# Mutational analysis of a nanobody designed against a DUF1795 domain-containing protein

The target is a DUF1795 domain-containing protein from Pseudomonadota.

Target sequence: MRQRYFLIEPQYSDPDTFCHFTVGSDRVRASIHIYAKIPMLLGAVSALEAESLSEESPPVDERCRAKDDEIFDFQLTVMPHEEGKRVLRFSIFQDWLDDGAPFRADIRFHLNPDDAAQFAKELKAWCSKPLYAFVWKGD

Starting nanobody, numbered sequentially along the chain: QVQLQESGGGLVQAGGSLRLSCKASGIILSIYITTWYRQAPGKERELVALIFSDGDTITVDSVKGRFTISRDNVQNTVYLEMNNLKPEDTAVYYCNAYDRNTFVHYWGQGTQVTVSS

This is the structural model for those sequences.
Amino acid sequence: MRQRYFLIEPQYSDPDTFCHFTVGSDRVRASIHIYAKIPMLLGAVSALEAESLSEESPPVDERCRAKDDEIFDFQLTVMPHEEGKRVLRFSIFQDWLDDGAPFRADIRFHLNPDDAAQFAKELKAWCSKPLYAFVWKGD
Amino acid sequence: QVQLQESGGGLVQAGGSLRLSCKASGIILSIYITTWYRQAPGKERELVALIFSDGDTITVDSVKGRFTISRDNVQNTVYLEMNNLKPEDTAVYYCNAYDRNTFVHYWGQGTQVTVSS
């Protein structure tokens, strides 16, 4: 089973703060430290809650985005269903760094409906009280 | 009643090692996500390492290769093995256990680690 995880580490407990986003699996890990409005993540929660009610629900393409001056860009998108699974797309772009190379990552998690519903519940609960890191792992 | 008790902190010279323990009572850590946080004076608390219920671990970049988290299910204890310690590792280290089903967090009271140059 592939390890799939998503972490959010807010610098402060304010809803608008620098966050360290980390998305990973057993083959790839990408992270970005970017200023973000944490309530933006509720867009993904809403999209997943609509889809978790019925497998027959129309596909939802919803985005949460934090970006800083075209240099740093984090997106979480709830993609249309694929073969009965919910698809989460994490897109990370970081252009030029003082001492690093630019990179782009596109990481997709295919979740069965129960896992997608659990992700939404955990993220929603965390967004209401972002005092600590959000820590999620898929099966 | 749930309790988490950290131990193993202390004063150590730079380059030294410490092993922190987080012993739980009232819960079984192997079904929780257990996380070590640290808080230096004047700074916000930051995640250091975590271990999932299935034993998979994540360590943040600033301590990667120096710190290792592990769990002993028989002792109901999670450890943080800290090697090649640096003055910037000086902090109070806290253990957190997270129940993914109820979204409840349990916290220990912390153990002080002081790394002298």

All structures and binding outcomes here come from prediction, not measurement.

## D54K

D54K, in the binder's CDR2, is a predicted loss for binding. D54 forms a salt bridge with target K137, and the mutant has no reliably modelled binding position. The likely cause is the charge reversal, which replaces an attractive pair with two neighbouring positive side chains.

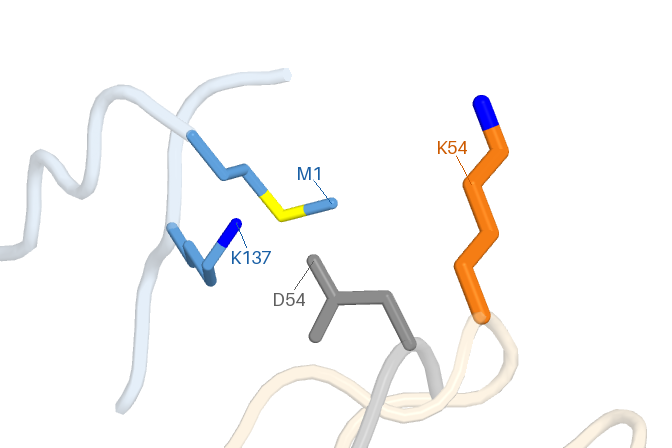
D54K with target M1 and K137, showing the old side chain in gray, the new one in orange and target residues in blue. Only one of the repeated predictions is pictured each time, with dashes for its possible hydrogen bonds; the discussion ignores those that don't recur across predictions.

## F103Y

The modelled interface after F103Y, in CDR3, is plausibly much less stable. Binder F103 lies against K121, E122 and A125 on a helical part of the target, whereas the mutant cannot be placed with confidence. Tyrosine adds only a hydroxyl, suggesting that the site tolerates extra length or polarity poorly.

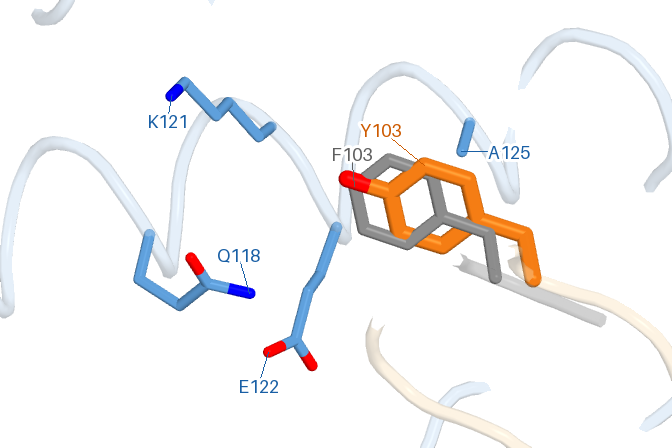
F103Y with target Q118, K121, E122 and A125.

## F52R

For the CDR2 mutant F52R, predicted affinity falls sharply relative to the starting design. Binder F52 rests on target V135 and K137, and no dependable complex emerges with arginine. The mutation probably both removes a nonpolar packing surface and brings a positive charge close to the target's lysine.

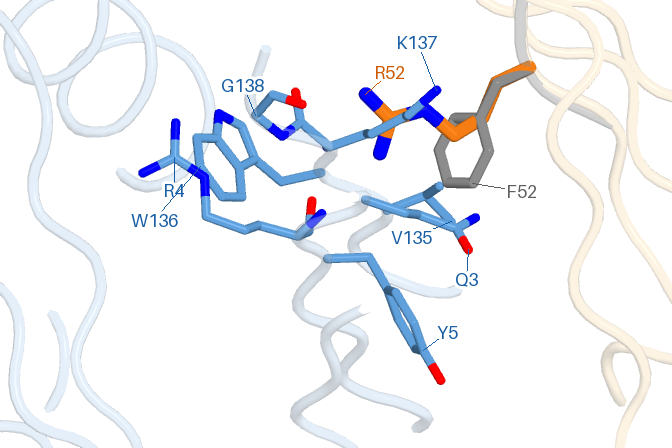
F52R, overlaid on the earlier design's pose, with target residues including Q3, Y5, V135 and K137.

## D56E

Swapping in D56E, in CDR2, is expected to leave an about equally good binder. D56 contacts target Q3 and forms a salt bridge with target K137, while the longer glutamate keeps only packing against K137. Binder K64 also approaches the like-charged target R29. This salt bridge appears dispensable, but the mutation is not kept.

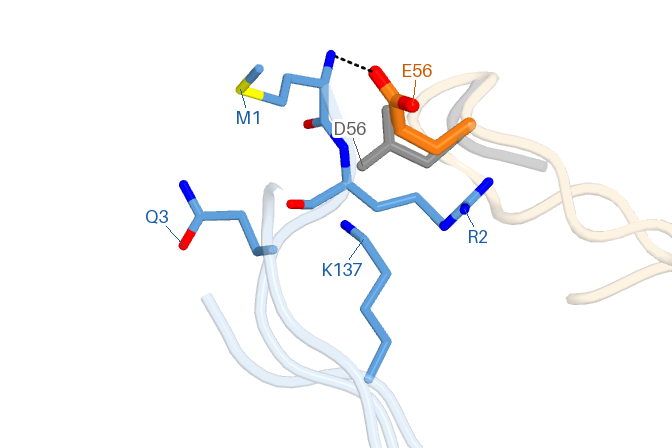
D56E with target M1, R2, Q3 and K137.

## I58V

Once I58V is made in CDR2, the predicted interaction is roughly preserved. I58 touches target strand residues Y5 and L7, and the shorter valine reaches only Y5. New hydrogen bonds, from the binder's T59 backbone to target R29 and from binder Y98 to target E122, may compensate, although binder K64 again nears R29. I58 is retained.

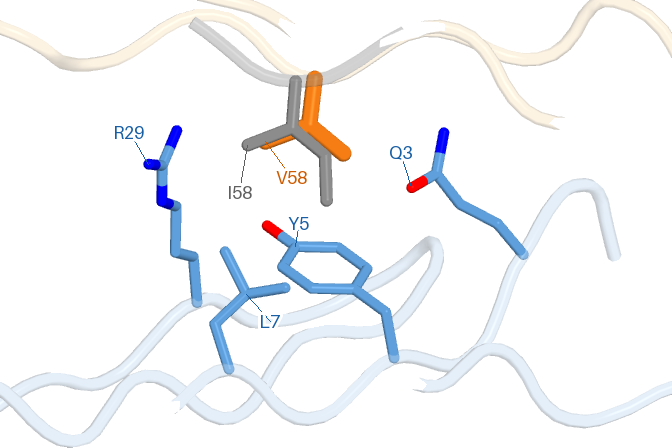
I58V with target Q3, Y5, L7 and R29.

## F103W

Of the starting design and the F103W mutant, the better predicted binder is the starting design, by a wide margin. Phenylalanine's packing against target K121, E122 and A125 gives way to an uncertain binding arrangement. Tryptophan is also aromatic, but its double ring may be too bulky for this surface.

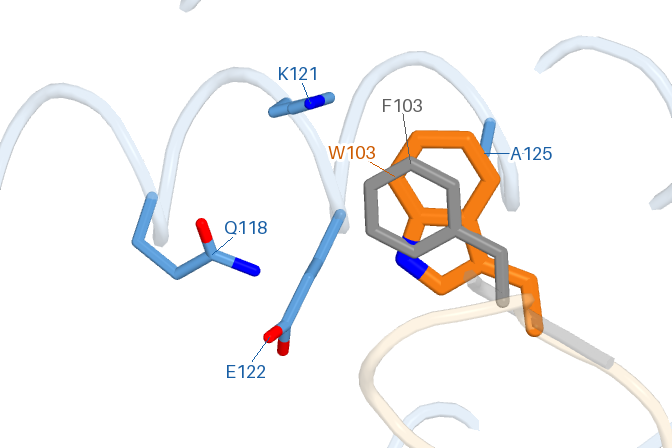
F103W with target Q118, K121, E122 and A125.

## F103K

F103K is a large loss for predicted binding. Lysine could in principle pair with target E122, but the mutant yields no well-defined complex. It gives up the nonpolar ring that covers target K121, E122 and A125, and its charge may be repelled by K121.

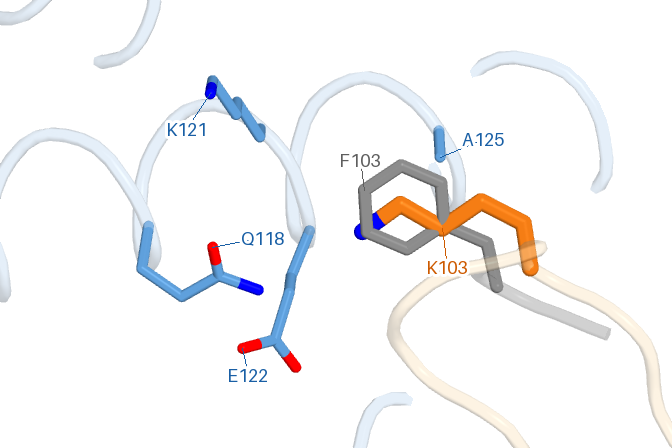
F103K, overlaid on the earlier design's pose, with target Q118, K121, E122 and A125.

## F103H

After F103H, the computed interface is plausibly far less stable. Nothing reliably modelled replaces phenylalanine's contacts with target K121, E122 and A125. Histidine is smaller than phenylalanine, so bulk alone cannot explain the results at this position, and polarity probably matters too.

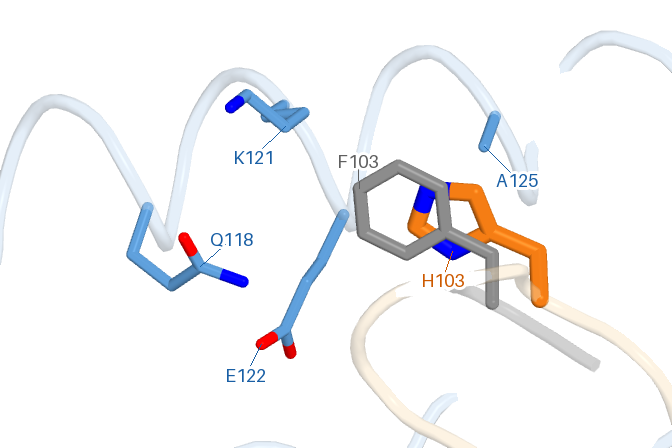
F103H with target Q118, K121, E122 and A125.

## Y98G

For Y98G, in CDR3, predicted affinity drops steeply. Binder Y98 only grazes target E122 and V135, yet the mutant's placement on the target becomes uncertain. Such light contacts do not explain the size of the effect. Glycine may loosen the loop by adding backbone freedom and removing a supporting ring.

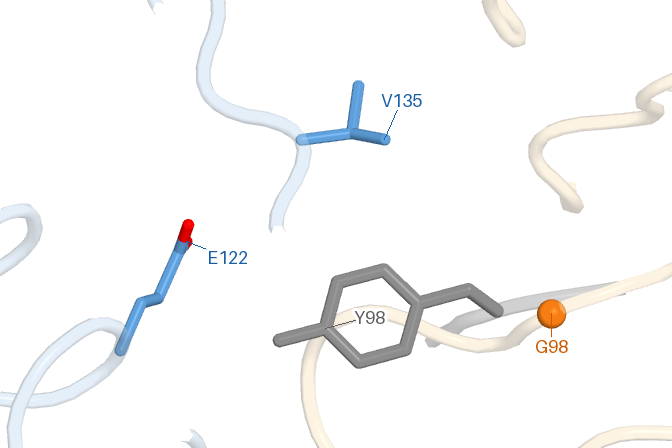
Y98G with target E122 and V135.

## F103I

Swapping in F103I is predicted to give a stronger binder. Isoleucine keeps the packing against target K121 and E122 but not A125. Binder Y98 gains a hydrogen bond to E122 and the backbone of binder N101 gains one to K121, while binder D56 loses contact with target Q3.

A compact, nonpolar side chain may suit the aliphatic stems of these charged target residues and let the loop settle against them. F103I is carried forward in the best design so far.

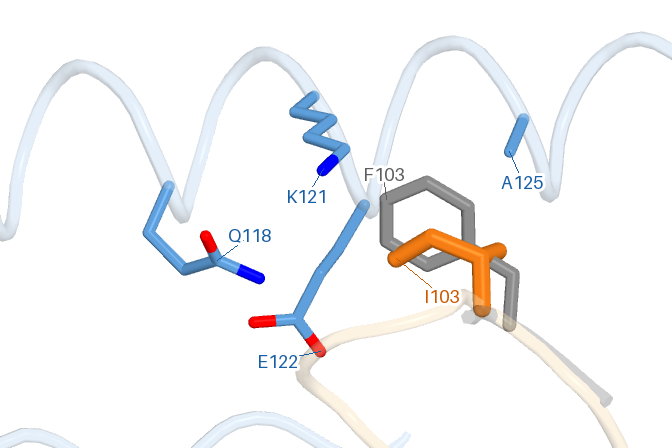
F103I with target Q118, K121, E122 and A125.

## Y98R

Once Y98R is made, the predicted interaction is severely undermined. Binder Y98 now both packs against target E122 and hydrogen-bonds to it, whereas the arginine mutant has no trustworthy bound structure. A complementary charge apparently cannot substitute for the shape and rigidity of tyrosine.

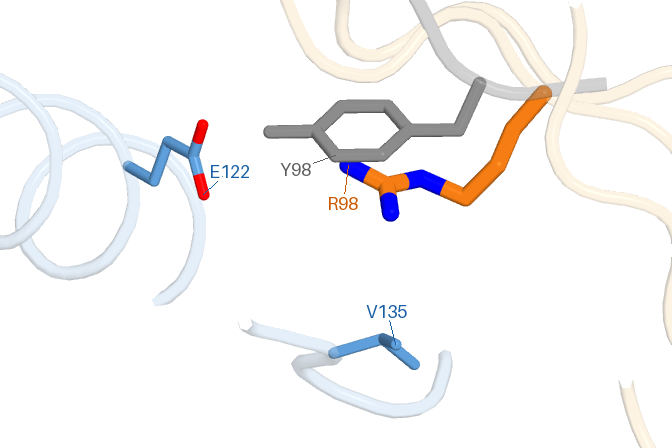
Y98R with target E122 and V135.

## Y98L

Between the best design so far and its Y98L mutant, the former is much the better predicted binder. Leucine cannot form tyrosine's hydrogen bond to target E122 and makes no persistent target contact. Binder I103 gains contact with target A125, while binder I33 leaves target V135. Hydrophobicity alone seems insufficient at position 98.

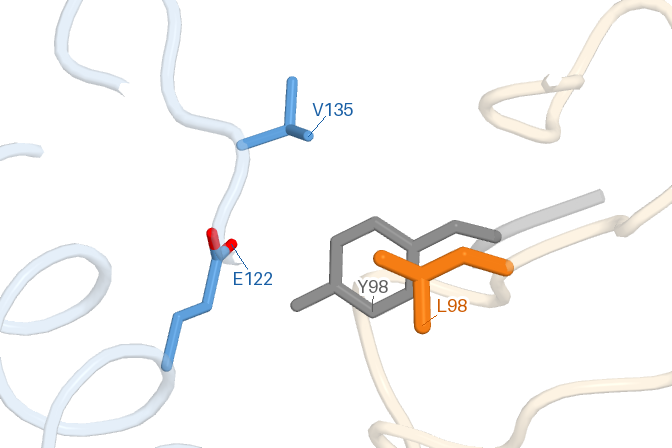
Y98L with target E122 and V135.

## L50I

L50I, in CDR2, is a predicted gain for binding. Leucine contacts only target V135, while isoleucine touches both L7 and V135, although binder I33 loses its own contact with V135. Moving the branch nearer the backbone plausibly gives a better fit across these two nonpolar strand residues. L50I joins F103I in the best design so far.

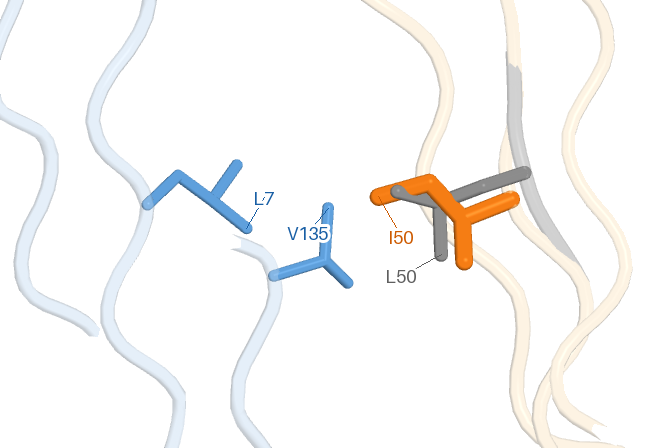
L50I with target L7 and V135.

## F52A

The modelled interface after F52A is plausibly less stable. Alanine still touches target K137 but no longer reaches V135, and binder framework residue Y37 loses its hydrogen bond to the backbone of target A133. New backbone hydrogen bonds from binder T57 and T59, to target Q3 and R29 respectively, apparently do not make up the difference.

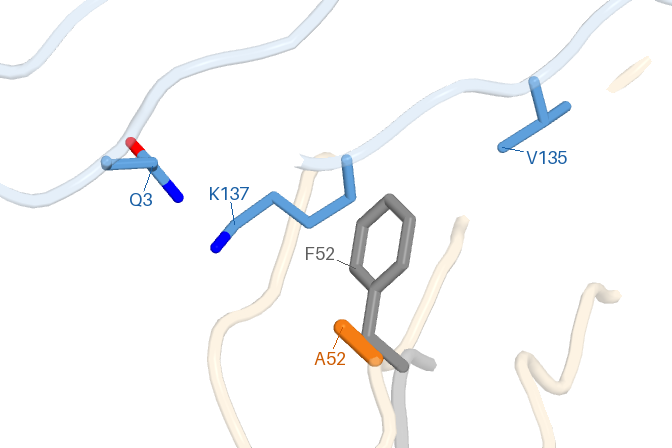
F52A with target Q3, V135 and K137.

## D56F

For the D56F mutant, predicted affinity rises relative to the best design so far. In that design, D56 again touches target Q3 and forms its salt bridge with target K137. Phenylalanine gives up the salt bridge but packs against both residues and also reaches target Y5.

Together with the neutral D56E result, this suggests that broad packing is worth more than negative charge at this position. D56F is carried forward with L50I and F103I.

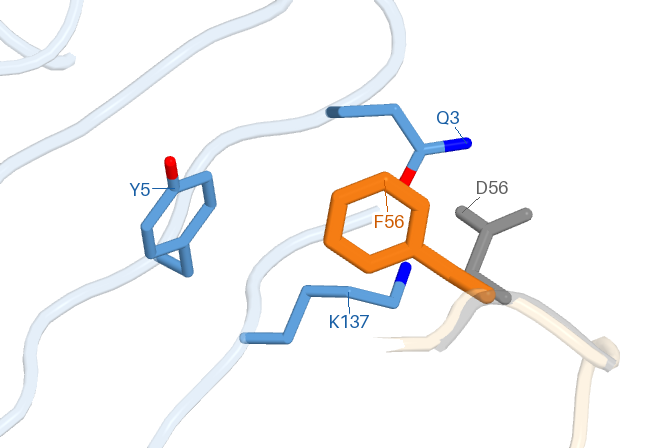
D56F with target Q3, Y5 and K137.

## H105Q

Swapping in H105Q, in CDR3, leaves predicted binding about as good as before. H105 lies against target Y132 in the starting design but has no lasting target contact in the best design so far, and neither does glutamine. Binder R45 picks up a contact with Y132 without evident benefit, and the mutation is not kept.

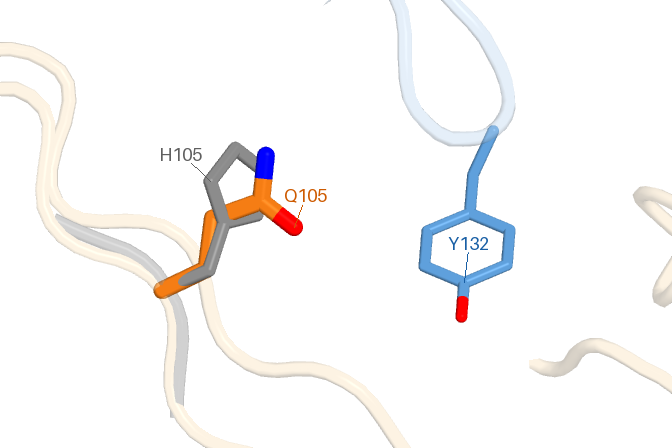
H105Q with target Y132.

## R100L

With R100L in CDR3, the predicted interaction is weakened. Binder R100 packs against target E122, forms a salt bridge with it and hydrogen-bonds to the backbone of target K137. Leucine keeps only the bond from its own backbone to target Q118. The loss probably reflects the need for arginine's reach and charge to link the target's helix and strand.

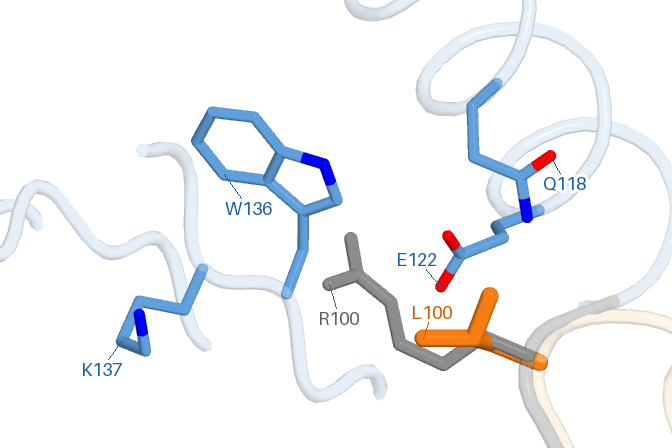
R100L with target Q118, E122, W136 and K137.

## T59D

Of the best design so far and the CDR2 mutant T59D, neither is clearly the better predicted binder. T59 only brushes target R29, while D59 forms a backbone hydrogen bond to it. Binder F52 and D61 gain contacts with target W136 and H20 respectively, and binder K64 is no longer close to R29. These seemingly favorable changes leave the neutral outcome unexplained, and T59 is retained.

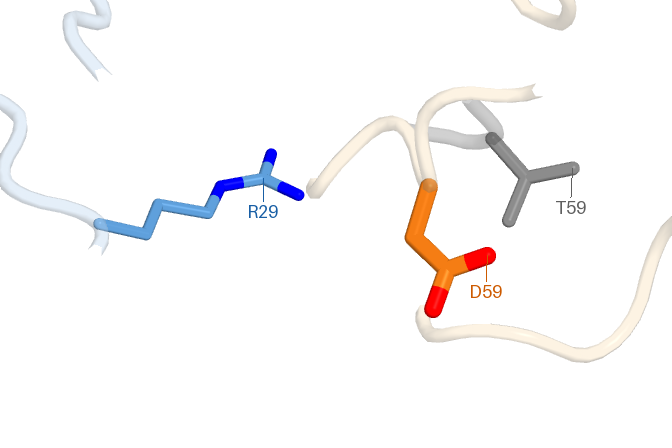
T59D with target R29.

## L50I, D56F and F103I combined

The best design overall carries L50I, D56F and F103I. Its interface is confidently modelled, and it is predicted to bind far better than the starting nanobody.

Final sequence: QVQLQESGGGLVQAGGSLRLSCKASGIILSIYITTWYRQAPGKERELVAIIFSDGFTITVDSVKGRFTISRDNVQNTVYLEMNNLKPEDTAVYYCNAYDRNTIVHYWGQGTQVTVSS

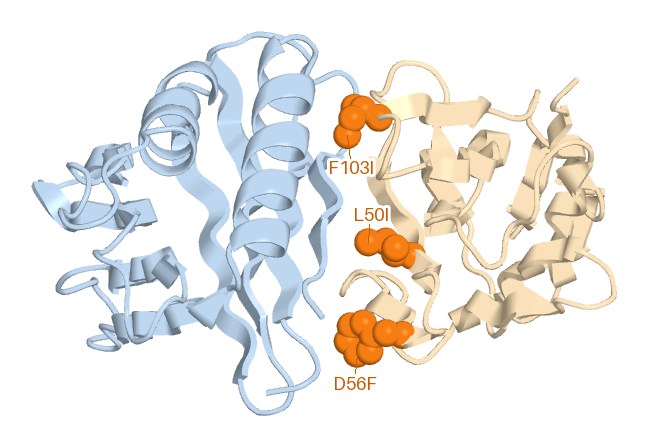
The final complex, with the target in pale blue, the binder in pale orange and the L50I, D56F and F103I side chains as orange spheres.

Along the target's strands, the predictions favor a hydrophobic CDR2 surface: I50 against target L7 and V135, F52 against V135 and K137, and F56 against Y5, K137 and the loop residue Q3. Binder position 58 accepts isoleucine or valine, and acidic D54 pairs with target K137. The framework adds contacts untested by mutation, including Y37, L47 and W107 around target Y132 and A133, and a salt bridge from D61 to target R29.

On the helical surface, they favor Y98 and R100 in CDR3 to engage target E122, with a compact, nonpolar I103 against target K121 and E122. The changes tried at binder positions 59 and 105 matter little. The predictions argue against positive charge at binder positions 52 and 54, trimming F52 to alanine, replacing Y98 or R100, and polar or bulkier side chains at position 103.